Pairing a minibinder with a strand of Vibrio acyl-CoA synthetase

A tyrosine projects from a helix of this Vibrio acyl-CoA synthetase sequence, next to a strand rich in serine and threonine. Several glutamates add negative charge to the site.

Target sequence: MNALSLIVTGLALSSTLSYASSFKEATTHQRAQFVTDSVSSEAKAEDLANKFVAEMYEKDSLALSQKLPTRHRRADKRTFEITSTSVHYKTELRHGGVPAVQGVIDVKYTYTYRAKK

Starting minibinder, 90 residues: MILDVFEFGSDRYIIIELRMRGGLLFLKITRSYNKNGEEYTEKYTIIWRPRPGRKLTVPIKNTRASVDDPEIKRVIEIARRYGVEIVLVR

Predicted structure:
């Protein structure tokens, strides 16, 4: 009676090198300010500011990252999000008493980044 | 669209206007206050996109407005429906 010998041929498996990360994910809260063109009335400045803010809210995260300051090297540009906006107006009188009004737009936003441990 | 105006007193006031447009809440705040004997008027607009699970707190500082004022209560209640908490701070 012949003993049946089972030979299992081992295949050389490609190893994938994993590099351990020394960073951790963190969320940052940021502010940016935008100023409208000078116009002759607060109502006109309001229209400009409202259009700007509406357009900002329509942007996806990548588009936001192009418009809003990135203050960290390892920021994830796909995590930008507006958390609030506010608008106020500055008026100055030019020569002849003609008003010049600008909308001042404050944008609060967040993104994540990898912080060194 | 909701637009409300509130005033409280002859030499101090707050005006809060709420409007919905294009899926955005516009909370326009005008307030008057005295500091060191001088009167100041501040105007600003909070623009907010209501979203599930997101909440915004809006403090309004240096005001004598009361949370017991029926018009103030109404504005605070309406804002809460859109995830906005208006907080009056003396």
């Amino acid at each position: 009676m012949n003993a049946l010998s089972l030979i299992v041929t081992g295949l050389a498996l490609s190893s994938t090198l994993s590099y351990a990360s020394s960073f951790k994910e963190a969320t940052t809260h940021q502010r940016a300010q935008f100023v409208t063109d000078s116009v002759s009335s607060e109502a006109k400045a309001e229209d400009l500011a409202n259009k700007f803010v509406a357009e900002m809210y329509e942007k996806d995260s990548l588009a936001l990252s192009q418009k809003l300051p990135t203050r960290h090297r390892r920021a994830d540009k796909r995590t930008f999000e507006i958390t609030s906006t506010s608008v106020h107006y500055k008026t100055e009188l030019r020569h002849g008493g003609v008003p010049a009004v600008q909308g001042v737009i404050d944008v609060k936003y967040t993104y994540t980044y990898r912080a060194k441990k | 669209m909701i637009l409300d105006v509130f005033e409280f007193g002859s030499d101090r006031y707050i005006i809060i206007e709420l409007r919905m447009r294009g899926g955005l809440l516009f909370l326009k705040i005008t307030r008057s206050y005295n500091k060191n004997g001088e009167e100041y008027t501040e105007k600003y607009t909070i623009i907010w996109r209501p979203r599930p699970g997101r909440k915004l707190t809006v403090p309004i500082k240096n005001t004598r407005a009361s949370v017991d004022d029926p018009e103030i209560k109404r504005v605070i209640e309406i804002a809460r429906r859109y995830g906005v908490e208006i907080v009056l701070v003396r």

Every structure and every effect on binding here comes from computation, not measurement.

At the start, the binder's fourth strand pairs with the target's strand, while binder Leu24 and Arg49 rest against that tyrosine, target Tyr57. Each round mutates the best binder so far, called the reference. Residues belong to the binder unless marked as the target's.

Problem: Round 1 changes Phe26 to Leu, Lys43 to Asn and Ile47 to Pro. Third-strand Phe26 lies against target Asn50. On the fourth strand, Lys43 grazes target His88, and Ile47 meets target Val53 while its backbone hydrogen-bonds to target Tyr57 and Thr85. What happens?

Solution: The variant is a far poorer predicted binder, with no reliable placement. Proline lacks the backbone NH used in strand pairing, a plausible cause, though the other mutations may contribute.

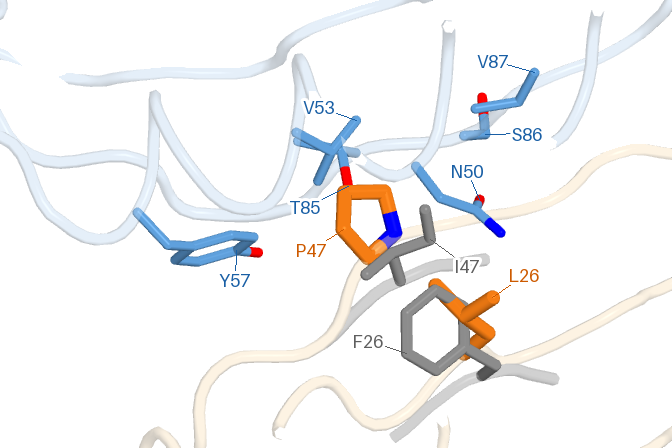
Ile47 to Pro and Phe26 to Leu, overlaid on the earlier pose near target Asn50, Val53 and Thr85, with old side chains gray, new ones orange and target residues blue. Throughout, dashed lines are the polar contacts of just the one model drawn; the description keeps to bonds found in a majority of the models.

Problem: Round 2 tries Trp48 to Phe, Val67 to Glu and Val89 to Glu. Fourth-strand Trp48 brushes target Tyr57 and Thr83, while the valines, in a loop and the sixth strand, make no lasting target contact. Does this matter?

Solution: The trio is computed to be favorable and becomes the reference. Phe48 keeps the light contacts, and Lys43 gains a salt bridge to target Glu42. Packing against target Ala54 and Asn50 loosens, and Ile47 loses a hydrogen bond to target Thr85 while staying paired with it. The new bridge may help, but no single mutation can take the credit.

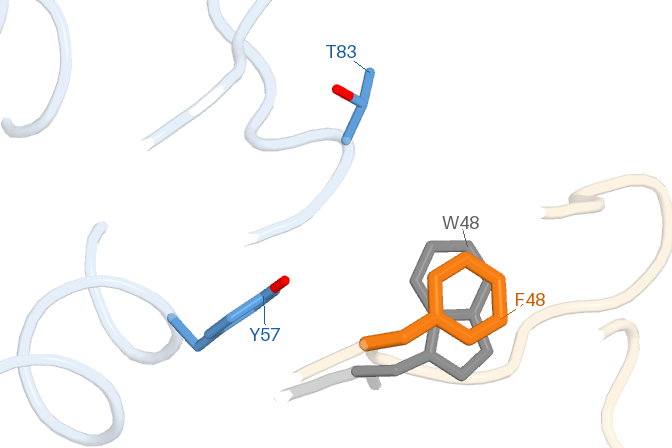
Trp48 to Phe beside target Tyr57 and Thr83.

Problem: What follows from Leu24 to Val, Tyr44 to Trp and Arg49 to Tyr in round 3? Third-strand Leu24 and loop residue Arg49 press against target Tyr57, with Arg49 also hydrogen-bonding to its backbone. Fourth-strand Tyr44 skims target Val87 and His88.

Solution: Predicted binding diminishes sharply, and no dependable complex emerges. Changing both neighbors of the target tyrosine probably disturbs the fit around it.

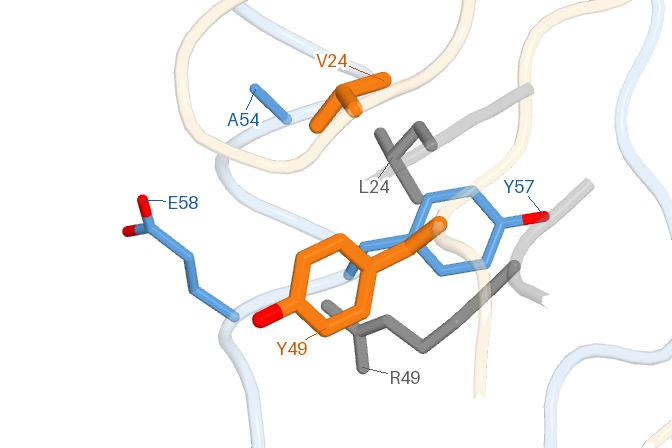
Leu24 to Val and Arg49 to Tyr near target Ala54, Tyr57 and Glu58.

Problem: Round 4 brings Phe26 to Ile, Lys28 to Arg and Tyr44 to Asp. Phe26 just reaches target Asn50, third-strand Lys28 forms a salt bridge with target Glu46, and Tyr44 brushes the target strand. How does it fare?

Solution: It is far inferior by the score, with an uncertain pose. Arginine preserves the charge at 28, so altered shape, or an aspartate poorly suited to a strand, may be responsible.

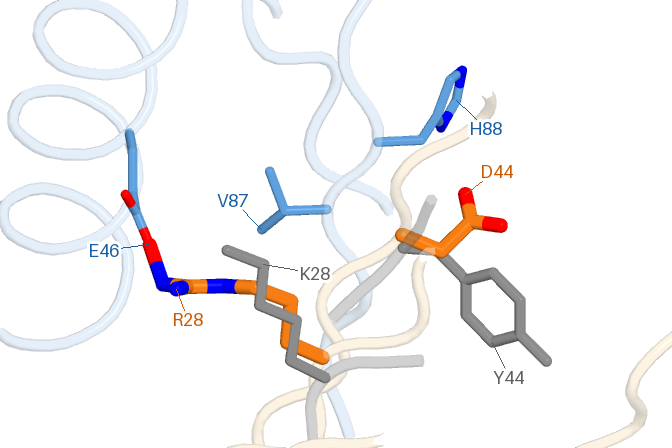
Tyr44 to Asp and Lys28 to Arg with target Glu46, Val87 and His88.

Problem: Round 5 takes Leu24 to Tyr, Tyr44 to Val and Thr45 to Gly. Leu24 contacts target Tyr57, Tyr44 grazes target His88, and Thr45 pairs backbone to backbone with target Val87. What is the effect?

Solution: The set is computed to be strongly unfavorable, leaving the contacts unresolved. Glycine can still make backbone hydrogen bonds, but its flexibility may loosen the pairing strand.

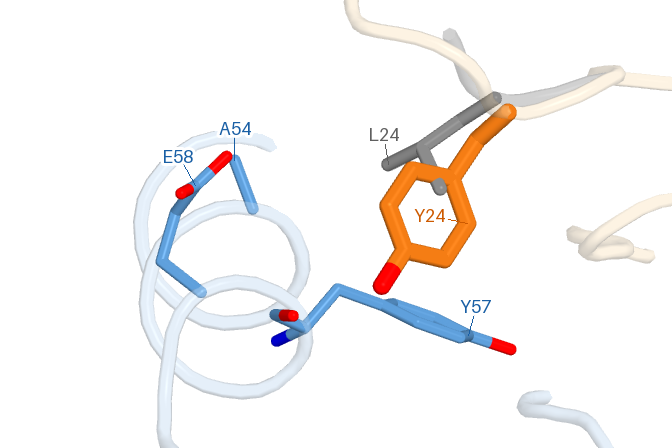
Leu24 to Tyr, overlaid on the earlier pose by target Ala54, Tyr57 and Glu58.

Problem: What about Lys43 to Glu, Phe48 to Pro and Arg49 to Ile in round 6? Lys43 bridges to target Glu42, while Phe48 lightly touches target Tyr57 and Arg49 bonds to its backbone.

Solution: This is a much poorer predicted binder that cannot be placed with confidence. Glu43 would likely repel target Glu42, proline may distort the strand, and isoleucine has no side-chain hydrogen bond to offer.

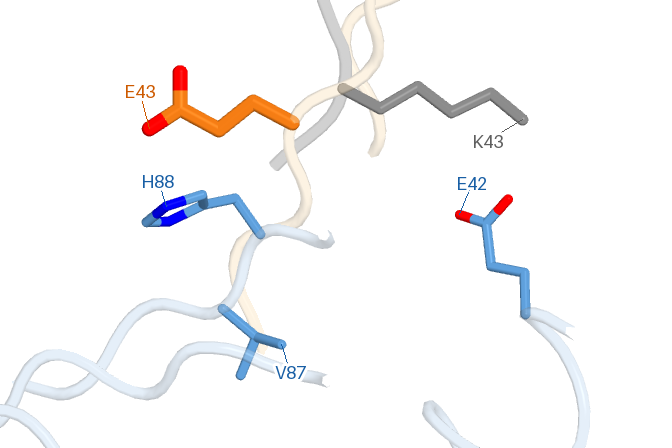
Lys43 to Glu near target Glu42, Val87 and His88.

Problem: Round 7 changes Leu24 to Asn, Phe26 to His and Arg49 to His. Leu24 and Arg49 lean on target Tyr57, and Phe26 skims target Asn50. How do these polar replacements compare?

Solution: The variant is inferior by the score. Asn24 only grazes target Ala54 and Tyr57, and His26 keeps the faint contact with target Asn50. His49 stays against target Tyr57 but drops the hydrogen bond. The thinner contact around the tyrosine seems to outweigh a regained bond from Ile47 to target Thr85.

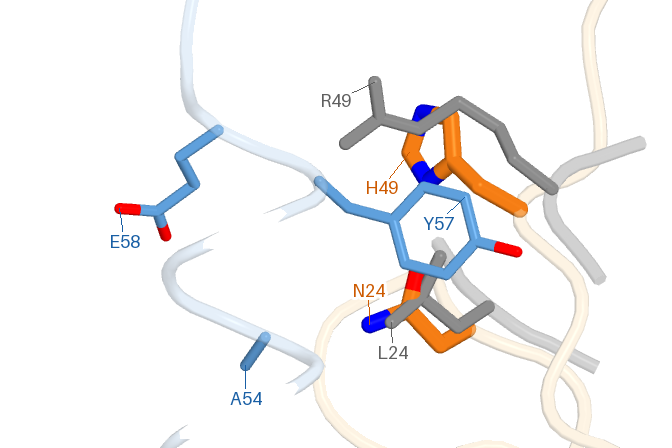
Arg49 to His and Leu24 to Asn around target Ala54, Tyr57 and Glu58.

Problem: Round 8 combines Tyr44 to Gln, Ile47 to Asp and Arg54 to Ile. Tyr44 brushes the target strand, Ile47 rests on target Val53, and loop residue Arg54 pairs with target Glu81. What results?

Solution: The mutations are predicted to diminish binding greatly, and no trustworthy pose remains. A charge beside the nonpolar valine and the removal of a salt bridge are both likely costs.

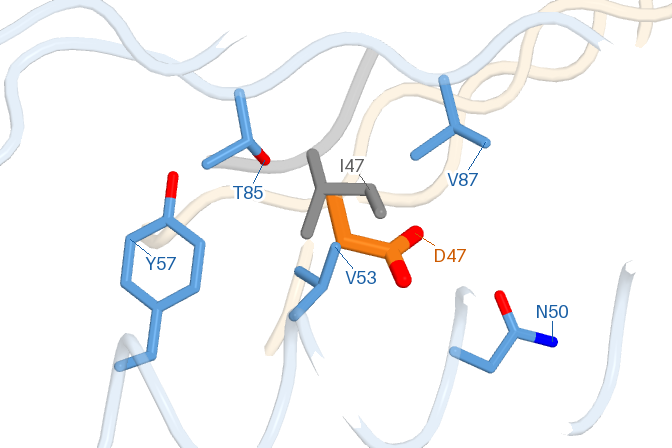
Ile47 to Asp among target Val53, Tyr57 and Thr85.

Problem: Round 9 makes Phe26 to Tyr, Arg54 to Lys and Arg64 to Glu. Phe26 grazes target Asn50, Arg54 bridges to target Glu81, and loop residue Arg64 has no stable target partner. Which way does it go?

Solution: The result is a better predicted binder, and all three mutations carry forward into the new reference. Tyr26 and Lys54 keep their predecessors' contacts, while Leu24 regains target Ala54 and Ile47 recovers its lost bond to target Thr85. The binder may sit more snugly, though the responsible mutation is unclear.

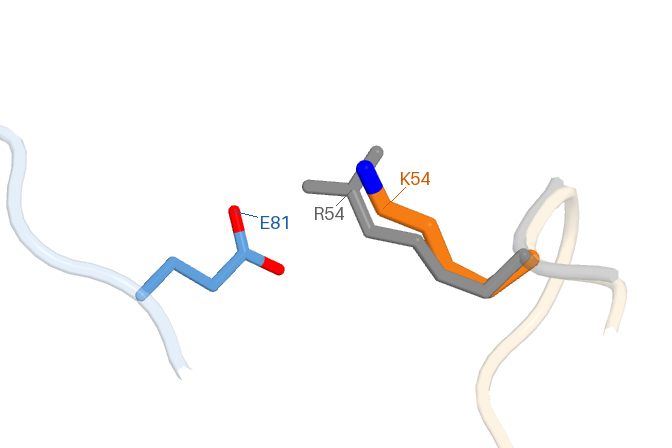
Arg54 to Lys beside target Glu81.

Problem: How does round 10 fare with Lys43 to Asn, Ile47 to Asn and Arg49 to Ala? The old side chains engage target Glu42, Val53 and Tyr57, respectively.

Solution: By the score it is far inferior, with no settled arrangement. Giving up charge and nonpolar surface together probably leaves the strand pairing with too little support.

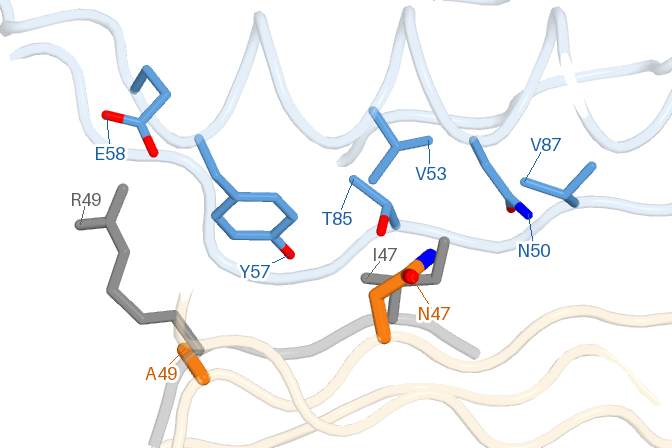
Ile47 to Asn and Arg49 to Ala near target Val53, Tyr57 and Thr85.

Problem: Round 11 introduces Leu24 to Phe, Asp69 to Ser and Lys73 to Arg. Leu24 lies against target Ala54 and Tyr57, whereas Asp69 in a loop and Lys73 in the helix lack steady target contacts. What changes?

Solution: The combination is computed to be highly unfavorable. Yet Phe24 keeps the same partners, and Arg49 gains a salt bridge to target Glu58. The contacts do not explain this result.

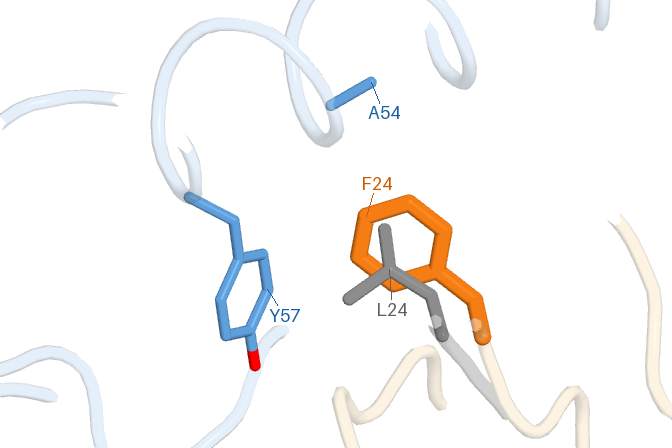
Leu24 to Phe with target Ala54 and Tyr57.

Problem: Round 12 tests Tyr26 to Phe, Lys43 to Val and Tyr44 to Ile. Tyr26 skims target Asn50, Lys43 pairs with target Glu42, and Tyr44 brushes target Ser86 through His88. What is the verdict?

Solution: Predicted binding falls steeply, and the pose is unreliable. Valine and isoleucine generally suit strands, so removing the charge that meets target Glu42 is a likelier cause than poor strand formation.

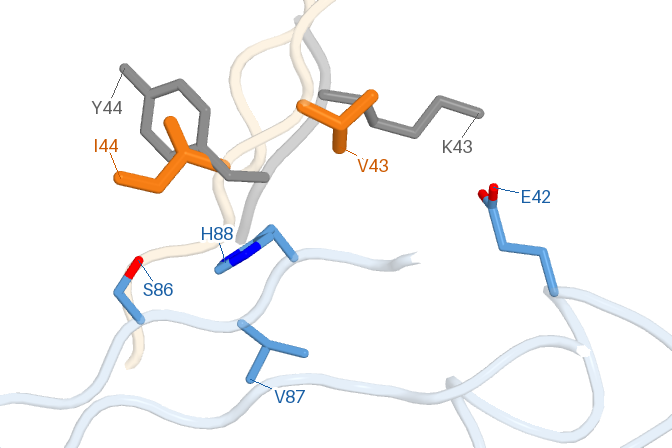
Lys43 to Val and Tyr44 to Ile, overlaid on the earlier pose near target Glu42 and His88.

Problem: What do Thr45 to Ile, Ile47 to Gln and Lys54 to Asn do in round 13? Thr45 and Ile47 pair with target Val87 and Thr85, and Lys54 bridges to target Glu81.

Solution: They give a far poorer predicted binder whose position is uncertain. Glutamine presumably suits target Val53 less than isoleucine does, and neutral asparagine cannot form a salt bridge.

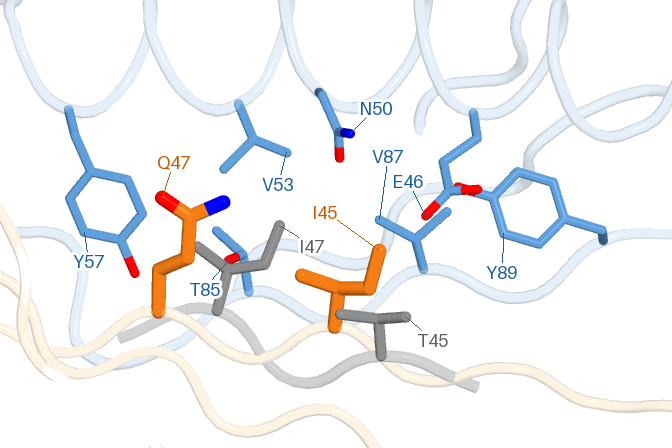
Ile47 to Gln and Thr45 to Ile near target Val53, Thr85 and Val87.

Problem: Round 14 swaps Tyr26 to Phe, Ile47 to Val and Leu56 to Met. Tyr26 grazes target Asn50, Ile47 meets target Val53, and fifth-strand Leu56 rests on target Ser84. How do these close relatives compare?

Solution: They are computed to be very unfavorable, with no convincing complex. Valine is just one carbon smaller than isoleucine, which may point to an exacting fit at 47, but either companion mutation could matter too.

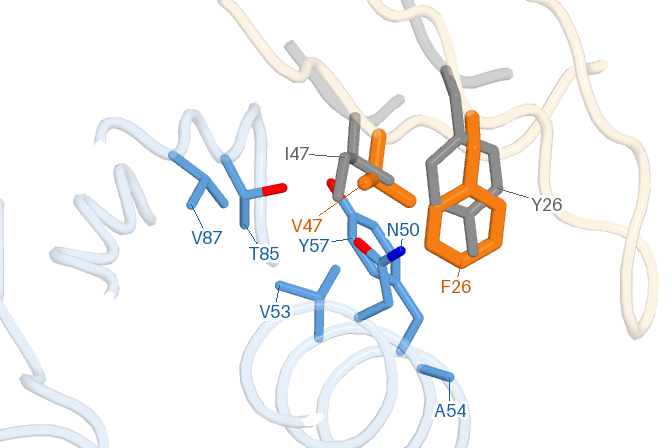
Ile47 to Val and Tyr26 to Phe by target Asn50, Val53 and Tyr57.

Problem: Round 15 has Tyr26 to Leu, Thr45 to Tyr and Arg49 to Gln. The original residues sit by target Asn50, Val87 and Tyr57, respectively. Where does this land?

Solution: It is far inferior by the score, and its contacts cannot be trusted. Tyrosine may crowd the paired strands, while glutamine lacks arginine's reach and charge.

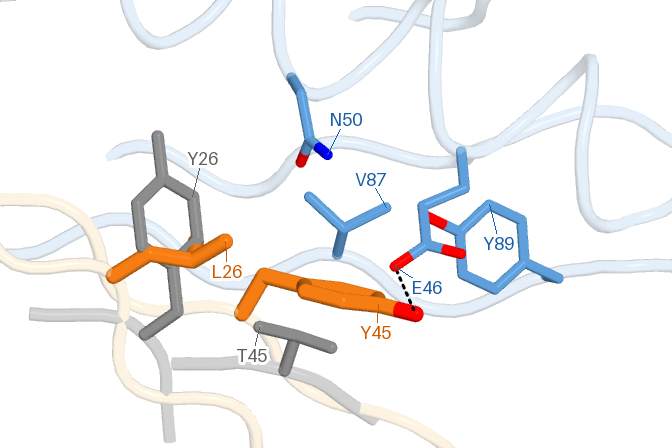
Thr45 to Tyr and Tyr26 to Leu near target Glu46, Asn50 and Val87.

Problem: Round 16 changes Phe48 to Leu, Glu64 to Arg and Ile78 to Val. Phe48 brushes target Tyr57 and Thr83, while Glu64 and helical Ile78 have no regular target contact. What follows?

Solution: The mutations are predicted to diminish binding. Leu48 settles against target Ser84, but Leu56 loses that contact and Ile46 loses its packing against target Ser86. This rearrangement along the target strand may cost more than it returns.

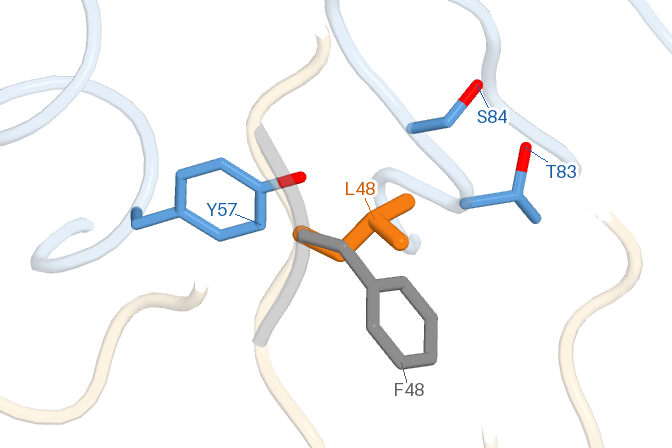
Phe48 to Leu with target Tyr57, Thr83 and Ser84.

Problem: Round 17 makes Ile2 to Leu near the chain's start, Thr30 to Leu in the third strand and Lys73 to Arg in the helix. None of the old residues steadily touches the target. Is there an effect?

Solution: The variant is a much poorer predicted binder. The new residues also lack steady target contacts, and Ile46 loses its packing on target Ser86. An indirect shift is possible, but the contacts hardly explain so large a drop.

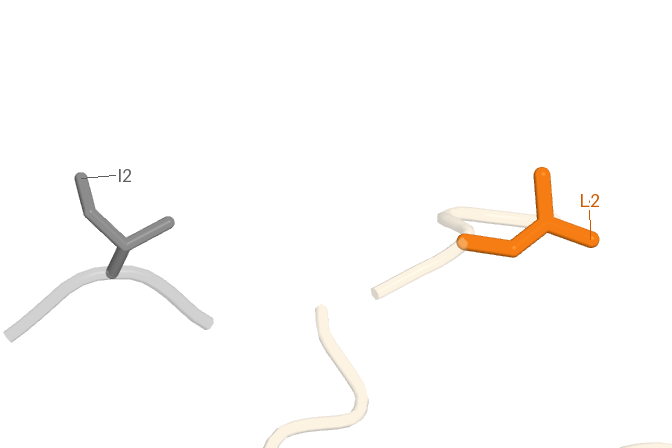
Ile2 to Leu, with the old binder overlaid on the new pose and no target residue close enough to draw.

Problem: What comes of Leu24 to Ala, Tyr44 to Phe and Lys54 to Arg in round 18? Leu24 contacts target Ala54 and Tyr57, Tyr44 skims the target strand, and Lys54 pairs with target Glu81.

Solution: The set is computed to be strongly unfavorable, without a dependable pose. Arginine at 54 makes the same bridge in earlier references, so suspicion falls more on alanine's short reach toward the target helix.

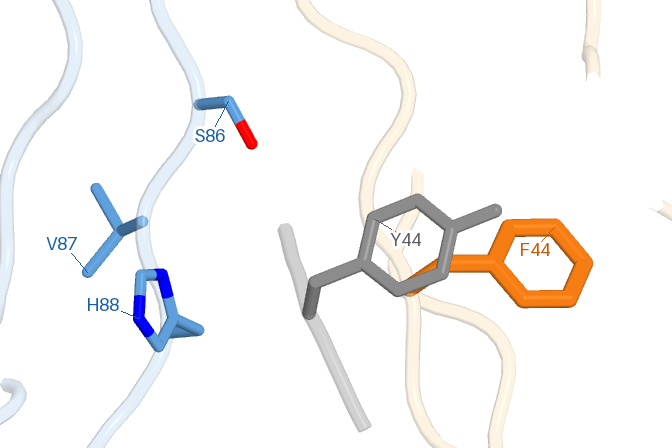
Tyr44 to Phe, overlaid on the earlier pose beside target Ser86, Val87 and His88.

Problem: Round 19 tries Leu24 to Phe, Tyr44 to Val and Lys54 to Met, again at positions by target Tyr57, His88 and Glu81. How do these side chains fare?

Solution: Binding is predicted to diminish greatly, and the placement is unclear. Methionine cannot keep the salt bridge, which may add to a change of fit at 24 or 44.

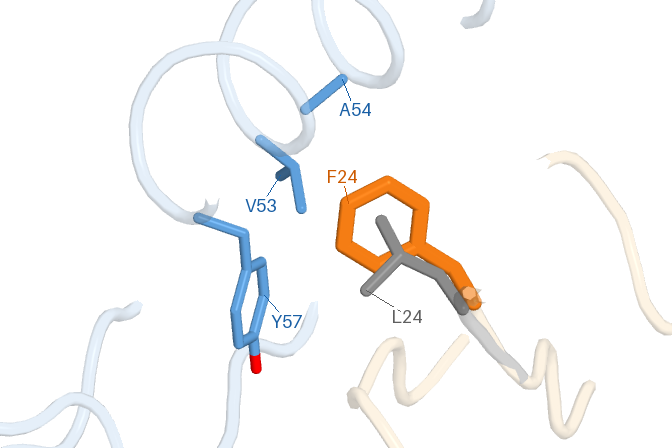
Leu24 to Phe near target Val53, Ala54 and Tyr57.

The best design is the round 9 reference, a far better predicted binder than the start. It carries Phe26 to Tyr, Trp48 to Phe, Arg54 to Lys, Arg64 to Glu, Val67 to Glu and Val89 to Glu, and its interface is modelled with confidence.

Final sequence: MILDVFEFGSDRYIIIELRMRGGLLYLKITRSYNKNGEEYTEKYTIIFRPRPGKKLTVPIKNTEASEDDPEIKRVIEIARRYGVEIVLER

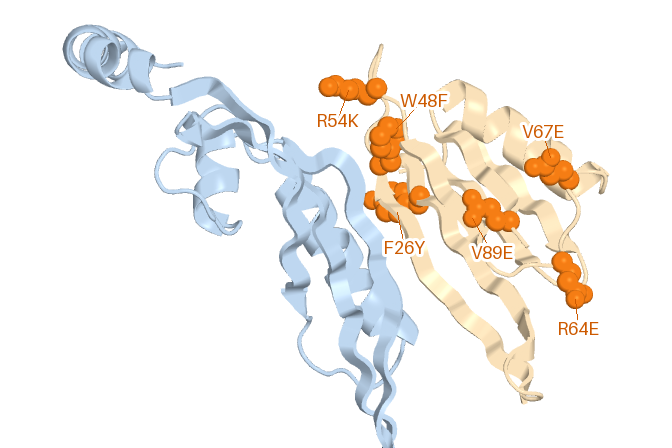
The whole final complex, with the target pale blue, the binder pale orange and side chains that differ from the start as orange spheres.

For this target, the predictions favor an intact binder strand, with Thr45 and Ile47 paired to the backbone of target Val87 and Thr85. Nonpolar side chains support it: Ile47 against target Val53, Ile46 against target Ser86 and Leu56 against target Ser84. Target Tyr57 appears best served by a medium-sized leucine at 24 and a long, hydrogen-bonding arginine at 49. Positive charges meet the glutamates, with Lys43 at target Glu42, Lys28 at target Glu46, and Arg51 and Lys54 at target Glu81.

Because the mutations come in groups, lessons about single positions remain inferences. The predictions argue against proline or glycine in the pairing strand, polar residues at 47 and removal of those positive charges, and even conservative or distant swaps can be costly. They favor keeping the central contacts and Tyr44, with modest aromatic changes at 26 and 48 and glutamates placed away from the interface.